The binder in this study covers a patch of a Flavobacteriales DUF2255 family protein where two loops, each bearing tyrosine, lie alongside a strand and the start of a helix. The surface mixes aromatic rings with polar and charged side chains. The binder is a helical miniprotein of 82 residues.

Target sequence: MTKKGIIQKINNSKVCQIKVGETHGFRDIWVVVAENRLFCRQYSFSKNSWRNALLENEKAYLKVDGNIVEIAGKIPEDLDTIMQKVNEAYIEKYVHRLNYYPEIAKQAANLEKHQKSTVELQLK

Starting binder: NEEEEEEELEEEVYELLFELAMSMPDLQALLESMIVAMRGWSNAQKIRGIRALISAIRKSPLSEAQKRRVIRRLRRFQRALQ

Computed backbone of the complex, before any changes:
């Protein structure tokens, strides 16, 4: 399956699953698409073990629509530039298109603490 | 002290609500209302909301181990409100 095909499946899915490292299983995650790039944000700020492991380059996988792909995570170098498009992606996906926890999506898009937690996922 | 413990338990519940929201599509109305509004509820309202959530968790597709862990955390907060 192509990277473009995986990105399309992510964009059409309410929830994906992420696995980071060997000691944990898959857990649910929201992923949004902006400019053909993949982003996620933190919703719990007292639990960060998988996010820290991802940013420390531990081996990671994303599961979407039955497909498992290897990923890496980073804080985008152009965060200030892409921020608005990521915010809009949350609103477009979860408020307008899917109507899936739209109030949580509005928080993810509009509150600084969520915005600053942005991580880019890179398909390998 | 008791007030600090109650606040800590409430924060743990909020984190749990977000975790459940990520994994529980069928509970959207209940979880979203709790996440948005629970801080402004009376203790009696919080107790009723927690009870409703526990009932929903018992009916959910979560594993029995996950159900026990979630319900235990919710009941700790519920007891602190009484």
């Amino acid at each position: 399956m192509t990277k473009k095909g995986i990105i399309q499946k992510i964009n059409n899915s309410k929830v994906c699953q992420i696995k980071v490292g060997e000691t944990h299983g898959f857990r649910d995650i929201w992923v949004v698409v902006a400019e053909n790039r993949l982003f996620c944000r933190q919703y719990s700020f007292s639990k960060n073990s998988w996010r820290n492991a991802l940013l420390e380059n531990e081996k990671a996988y994303l599961k979407v629509d039955g497909n498992i792909v290897e990923i890496a995570g980073k804080i985008p170098e152009d965060l200030d530039t892409i921020m608005q498009k990521v915010n809009e992606a949350y609103i477009e996906k979860y408020v307008h298109r899917l109507n899936y926890y739209p109030e949580i999506a509005k928080q993810a898009a509009n509150l600084e603490k969520h915005q600053k937690s942005t991580v880019e996922l890179q398909l390998k | 002290n008791e007030e600090e413990e109650e606040e800590e338990l409430e924060e743990e519940v909020y984190e749990l609500l977000f975790e459940l929201a990520m994994s529980m599509p069928d509970l959207q109305a209940l979880l979203e209302s709790m996440i948005v509004a629970m801080r402004g509820w009376s203790n009696a309202q919080k107790i009723r909301g927690i009870r409703a959530l526990i009932s929903a968790i018992r009916k959910s597709p979560l594993s029995e181990a996950q159900k026990r862990r979630v319900i235990r955390r919710l009941r700790r907060f519920q007891r602190a409100l009484q």

All structures here are computed, and every effect on binding is estimated from those models rather than measured. Each mutant is built from, and compared with, the working design, meaning the best one so far.

## Mutant 1: helices 1, 2 and 4

F18M + A21G + Q28M + R73P is predicted to impair binding severely. No reliable complex emerges. In the starting binder, Phe18 rests against target Tyr43 and Ile104, while Ala21 and Gln28 both touch target Tyr101. Losing an aromatic ring and Gln28's side-chain hydrogen bonds could hurt, as could placing glycine and proline in helices. The starting design stays.

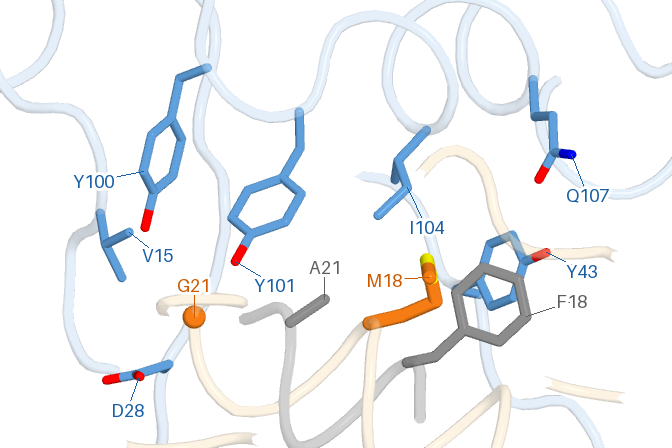
F18M and A21G near target Tyr43, Tyr101 and Ile104, with old side chains in gray, new ones in orange and target residues in blue. Each close-up shows one of several predicted models, with close polar atoms joined by dashes; the discussion ignores those that don't recur across predictions.

## Mutant 2: position 15

E15Q is predicted to improve binding greatly. Binder Glu15 lay against target Ser44 and Ser46, whereas glutamine only grazes Arg27 and Ser44. The binder shifts, and its Glu8 now hydrogen-bonds to target Ser46 and the backbone of Lys47, though Phe18 and Met22 leave target Tyr43. The benefit probably comes from this new placement more than from glutamine's own contacts. This becomes the working design.

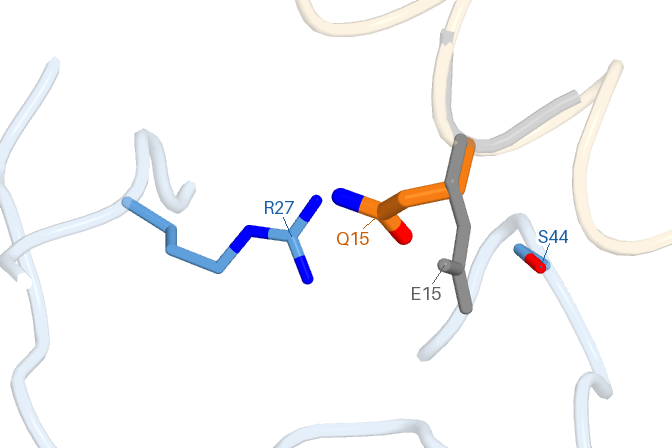
E15Q beside target Arg27 and Ser44, with the old binder overlaid on the new pose.

## Mutant 3: helices 1 and 2 and a loop

With Q15E + S33A + I35V + S63T, the model predicts impaired binding. The restored Glu15 hydrogen-bonds to target Phe45 and Ser46, but the binder moves and Glu8 loses its hold on that loop. The two glutamates may compete for one site. Binder Val35 also gives up isoleucine's contacts with target Tyr43, while positions 33 and 63 make no lasting contact. Gln15 remains for now.

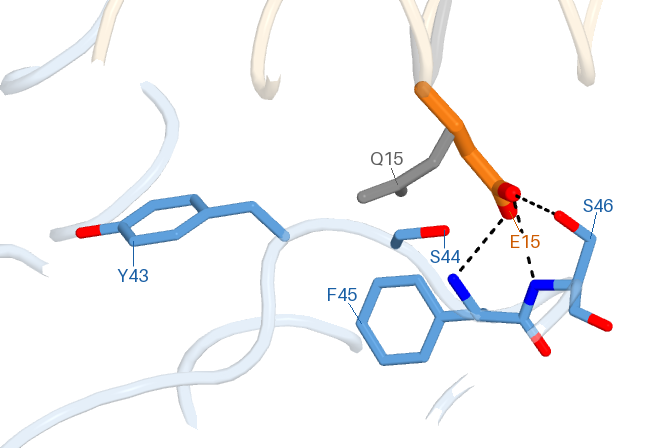
Q15E against target Tyr43 through Ser46, with the old binder overlaid on the new pose.

## Mutant 4: helices 1 and 2

E11Y + Q15H + M22L + V36P is expected to impair binding sharply. The model cannot place this mutant with confidence. Binder Glu11 had hydrogen-bonded to the backbone of target Phe45, and Met22 had nestled among target Val15, Asp28, Trp30, Tyr100 and Tyr101. Both are replaced, and proline may distort helix 2 where Val36 met target Gln107. Any of these could explain the loss.

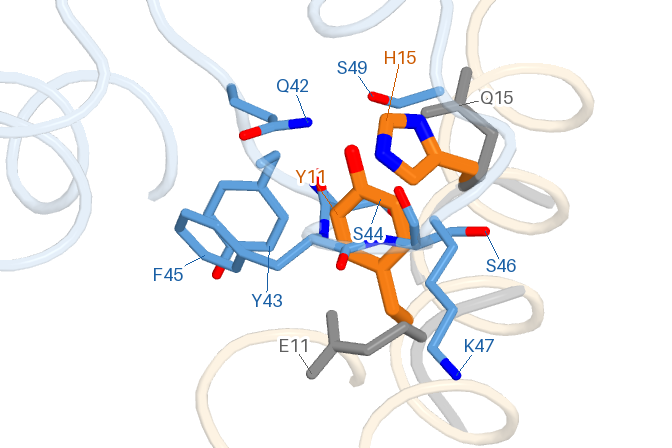
E11Y and Q15H near target Gln42 through Lys47, with the mutant overlaid on the earlier pose.

## Mutant 5: positions 15, 19, 21 and 32

Predicted binding improves with Q15D + E19Q + A21L + E32Y. Binder Asp15 takes over the salt bridge to target Arg27 from position 19, where glutamine now hydrogen-bonds to the backbone of target Asp28. Leu21 still touches target Tyr101, though without alanine's backbone hydrogen bond. Tyr32 keeps glutamate's contacts with target Tyr101, Glu103 and Ile104. Removing negative charges beside Asp28 and Glu103 plausibly helps, but no single substitution can be credited. All four enter the working design.

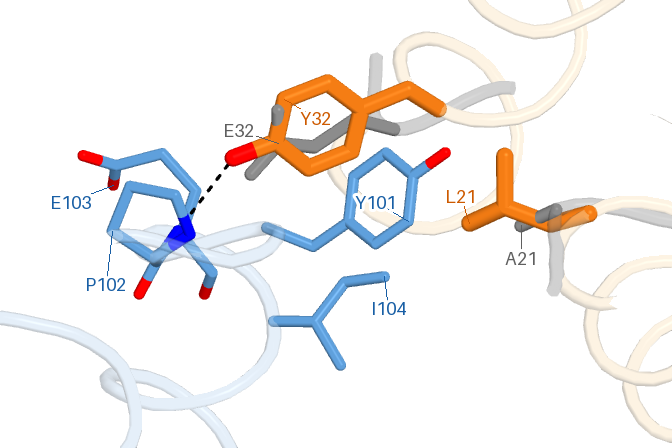
E32Y and A21L beside target Tyr101 through Ile104.

## Mutant 6: positions 6, 14, 26 and 77

E6I + Y14I + D26G + F77Y is predicted to improve binding. Of these binder positions, only 14 steadily touches the target: tyrosine lay on Ser44, and isoleucine settles against the ring of Tyr43, a natural partner for a nonpolar side chain. Binder Ile35 also regains contact with Tyr43, while Gln28 leaves target Tyr101. Better packing around Tyr43 is a reasonable explanation, although the other substitutions could contribute indirectly. All four are carried forward.

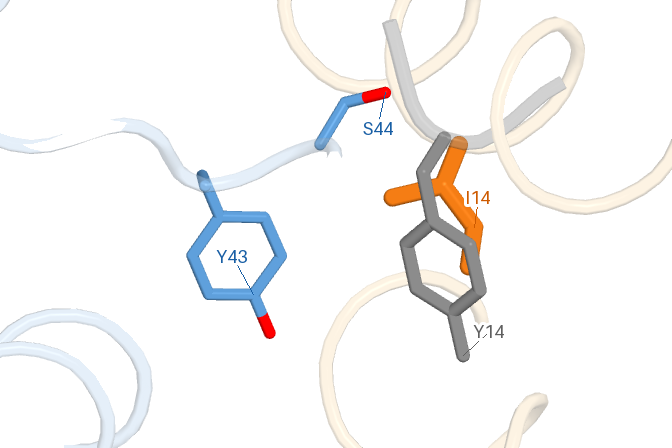
Y14I beside target Tyr43 and Ser44.

## Mutant 7: positions 12, 19, 21 and 32

For E12I + Q19Y + L21I + Y32F, the prediction is heavily impaired binding. No dependable pose is found. Binder Glu12 was peripheral, but Gln19 and Tyr32 hydrogen-bonded to the target backbone at Asp28 and Glu103. Phenylalanine lacks tyrosine's hydroxyl, and isoleucine branches closer to the backbone than Leu21, which may spoil the fit against target Tyr101. The mutant is dropped.

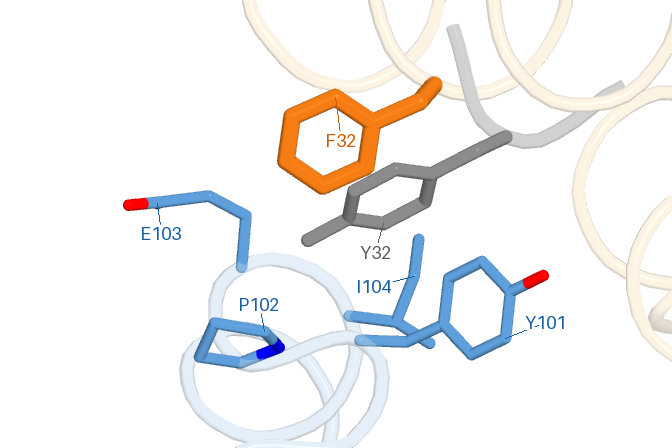
Y32F next to target Tyr101 through Ile104.

## Mutant 8: position 7

E7D leaves predicted binding essentially unchanged. Neither side chain makes steady contact with the target, and both carry the same charge, so little effect makes sense. The working design keeps Glu7.

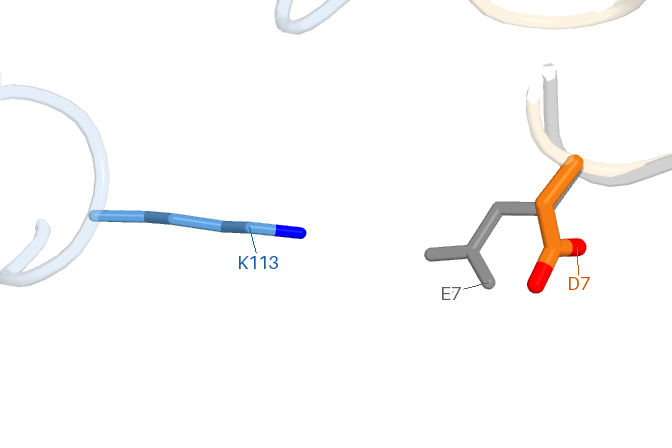
E7D with target Lys113.

## Mutant 9: position 11

E11K is predicted to impair binding drastically. The complex no longer has a trustworthy pose. Binder Glu11 had lain against target Phe45 and Ser46, hydrogen-bonding to the Phe45 backbone. A carboxylate can accept a bond from a backbone NH; lysine cannot, and it brings positive charge toward a loop containing Lys47. This lone substitution suggests that Glu11 is an anchor, and it stays.

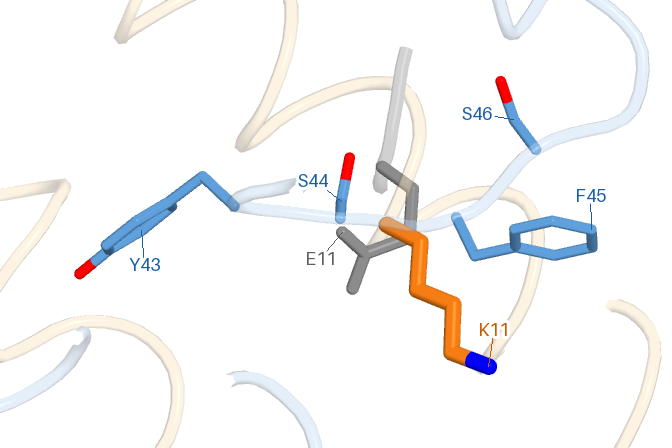
E11K facing target Tyr43 through Ser46.

## Mutant 10: positions 11, 32, 35 and 39

A large impairment in binding is predicted for E11I + Y32V + I35W + R39T. Binder Trp35 reaches further than isoleucine, adding target Gln107 and His114, but much else is lost. Ile11 and Val32 make none of their predecessors' hydrogen bonds, Thr39 loses arginine's contacts with target Tyr43 and Phe45, and Glu8 lets go of the loop. Extra bulk apparently cannot make up for these losses.

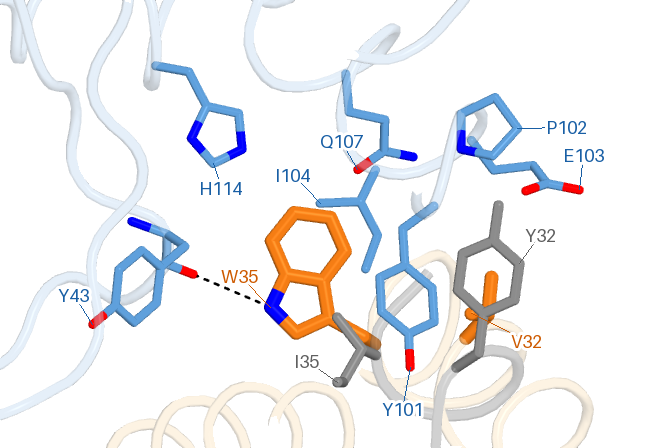
I35W and Y32V with target Tyr43, Tyr101 through Ile104, Gln107 and His114.

## Mutant 11: the end of helix 1

D15E + L21A + M22V + S23L is predicted to impair binding. Binder Glu15 preserves the salt bridge to target Arg27, but Ala21 and Val22 both leave target Tyr101, and Leu23 finds no steady partner. The binder shifts, with Val22 now against target Gln17 and Phe26 through Asp28. The shorter side chains may be unable to fill the aromatic site that leucine and methionine occupied. None is kept.

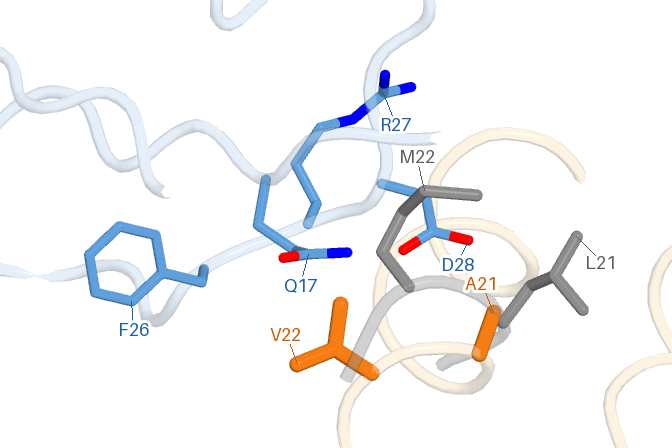
M22V and L21A near target Gln17 and Phe26 through Asp28, with the old binder overlaid on the new pose.

## Mutant 12: position 21

L21Q impairs binding strongly in the prediction. Glutamine touches target Tyr101 just as leucine did, and binder Gln28 even gains a hydrogen bond to that residue, so the contacts do not explain the result. A polar amide may simply be costly to bury against the ring. Leu21 stays.

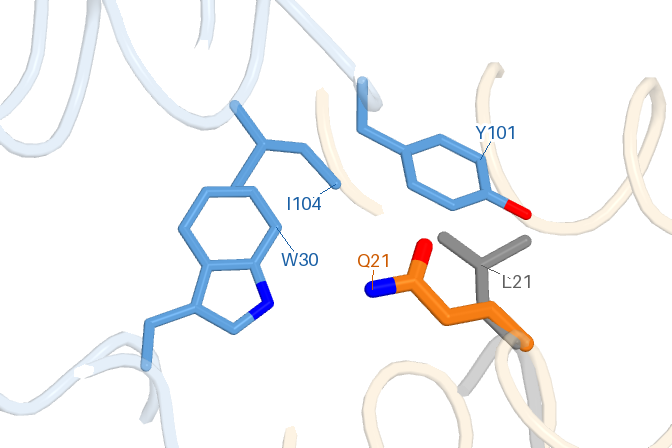
L21Q near target Trp30, Tyr101 and Ile104.

## Mutant 13: position 19

Q19P is expected to impair binding. Proline only brushes target Arg27 and Asp28, losing glutamine's hydrogen bond to the Asp28 backbone. Binder Glu8 also loses its bond to target Ser46, and Met22 leaves target Val15, which hints that proline disturbs helix 1 more widely. Gln19 is retained.

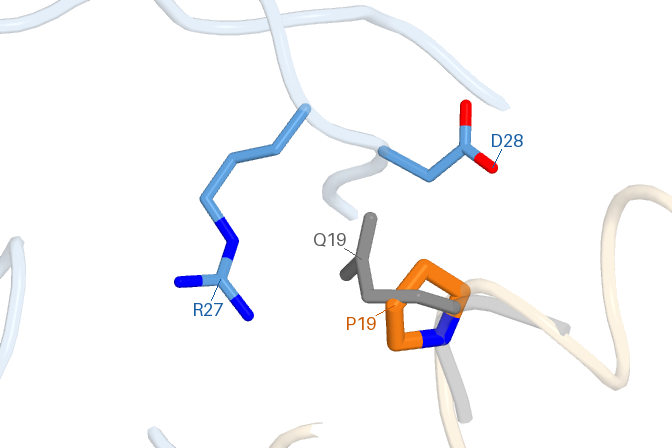
Q19P beside target Arg27 and Asp28.

## Mutant 14: positions 11, 21, 22 and 36

Binding is predicted to be badly impaired by E11K + L21E + M22L + V36I. No convincing pose results. E11K did this by itself, so little can be concluded about the rest: a charge at binder position 21 beside target Tyr101, a branched replacement for Met22 near target Trp30, and a larger side chain at 36 near target Glu103. The working design stands.

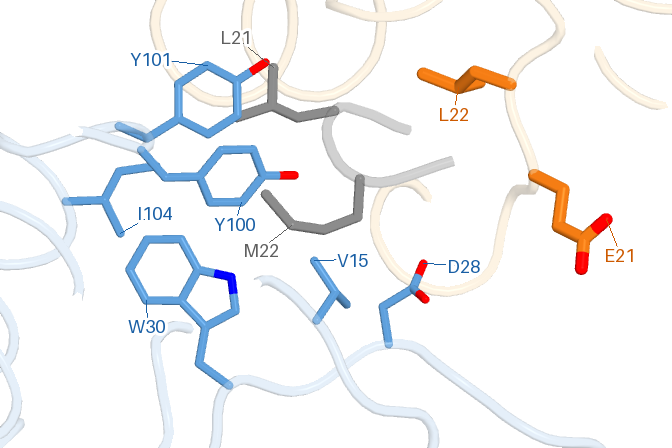
M22L and L21E near target Trp30, Tyr100 and Tyr101, with the mutant overlaid on the earlier pose.

## Mutant 15: position 14

I14P is predicted to impair binding substantially. Proline hardly reaches target Tyr43, and binder Ile35 and Arg39 both lose their hydrogen bonds to that residue. Arg39 also ends up near the like charge of target Lys113. Lost packing and a strained helix could each contribute. Ile14 remains.

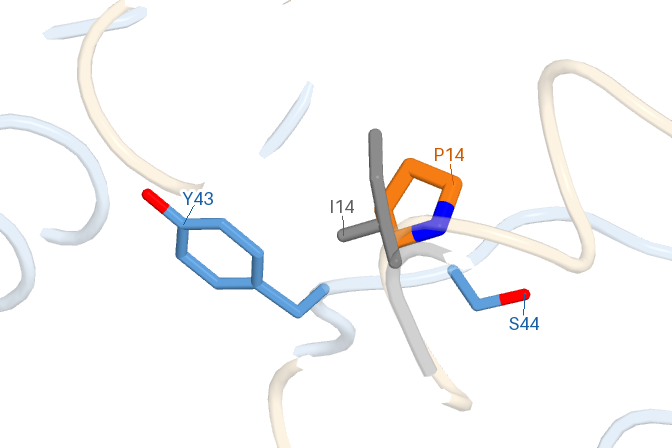
I14P next to target Tyr43 and Ser44.

## Mutant 16: along helix 1

E8W + D15G + Q19E + S23G brings a major predicted impairment in binding. Binder Trp8 touches target Ser46 but makes neither of glutamate's hydrogen bonds. The salt bridge to target Arg27 passes from position 15 to Glu19, which lacks glutamine's bond to the Asp28 backbone. Two glycines may also loosen the helix, and Ile14 slips off target Tyr43. These substitutions are discarded.

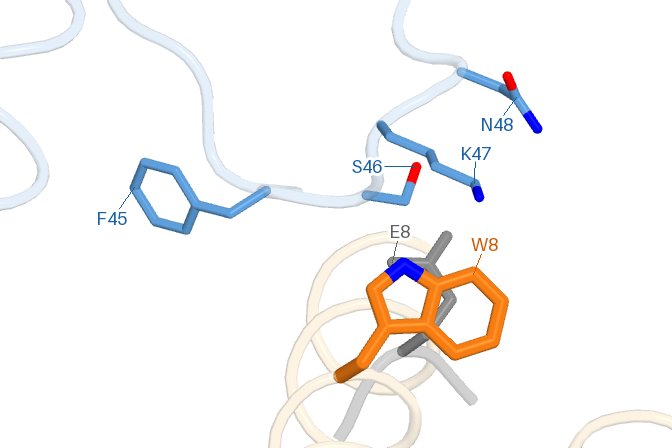
E8W beside target Phe45 through Asn48.

## Mutant 17: positions 8, 14, 32 and 35

E8P + I14N + Y32K + I35V is predicted to impair binding by a wide margin. Binder Pro8 has no lasting target contact, and Lys32 keeps only target Tyr101, losing Glu103 and Ile104. Asn14 and Val35 retain their contacts, though asparagine is a more polar neighbor for target Tyr43. The losses at 8 and 32 are the most visible suspects. The working design is unchanged.

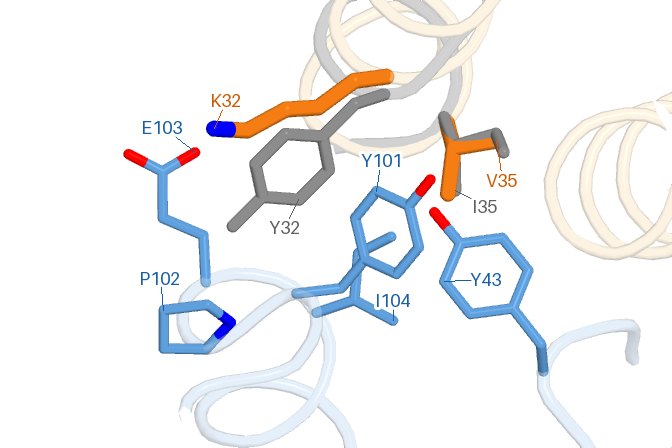
I35V and Y32K with target Tyr43 and Tyr101 through Ile104.

## What this target wants

The best design overall is mutant 6, which is predicted to bind far better than the start. It carries E6I + Y14I + E15D + E19Q + A21L + D26G + E32Y + F77Y.

Final binder: NEEEEIEELEEEVIDLLFQLLMSMPGLQALLYSMIVAMRGWSNAQKIRGIRALISAIRKSPLSEAQKRRVIRRLRRYQRALQ

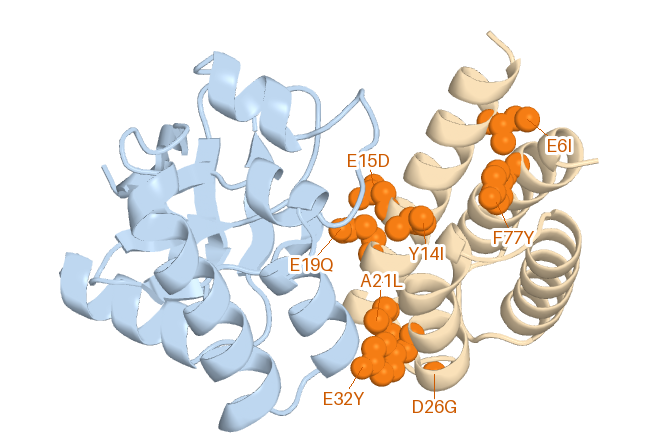
The final complex, with the target in pale blue, the binder in pale orange and side chains that differ from the start as orange spheres.

The predictions favor hydrogen-bond acceptors facing the target's Ser44 to Lys47 loop, supplied by binder Glu8 and Glu11. At the target strand, they favor Asp15 paired with Arg27 and a neutral Gln19 bonded to the Asp28 backbone.

Around the target's aromatic residues, the models prefer nonpolar side chains: binder Ile14, Phe18 and Ile35 on Tyr43, Leu21 on Tyr101, and Met22 among Trp30, Tyr100 and Tyr101. On binder helix 2, Tyr32 combines packing with a hydrogen bond to the target Glu103 backbone, Val36 meets target Glu103 and Gln107, and Arg39 reaches target Tyr43 and Phe45.

Single substitutions argue against lysine at binder position 11, glutamine at 21, and proline at 14 or 19, and against glutamate at 15 in the starting context. The other preferences rest on grouped substitutions and modelled contacts, so they are less certain.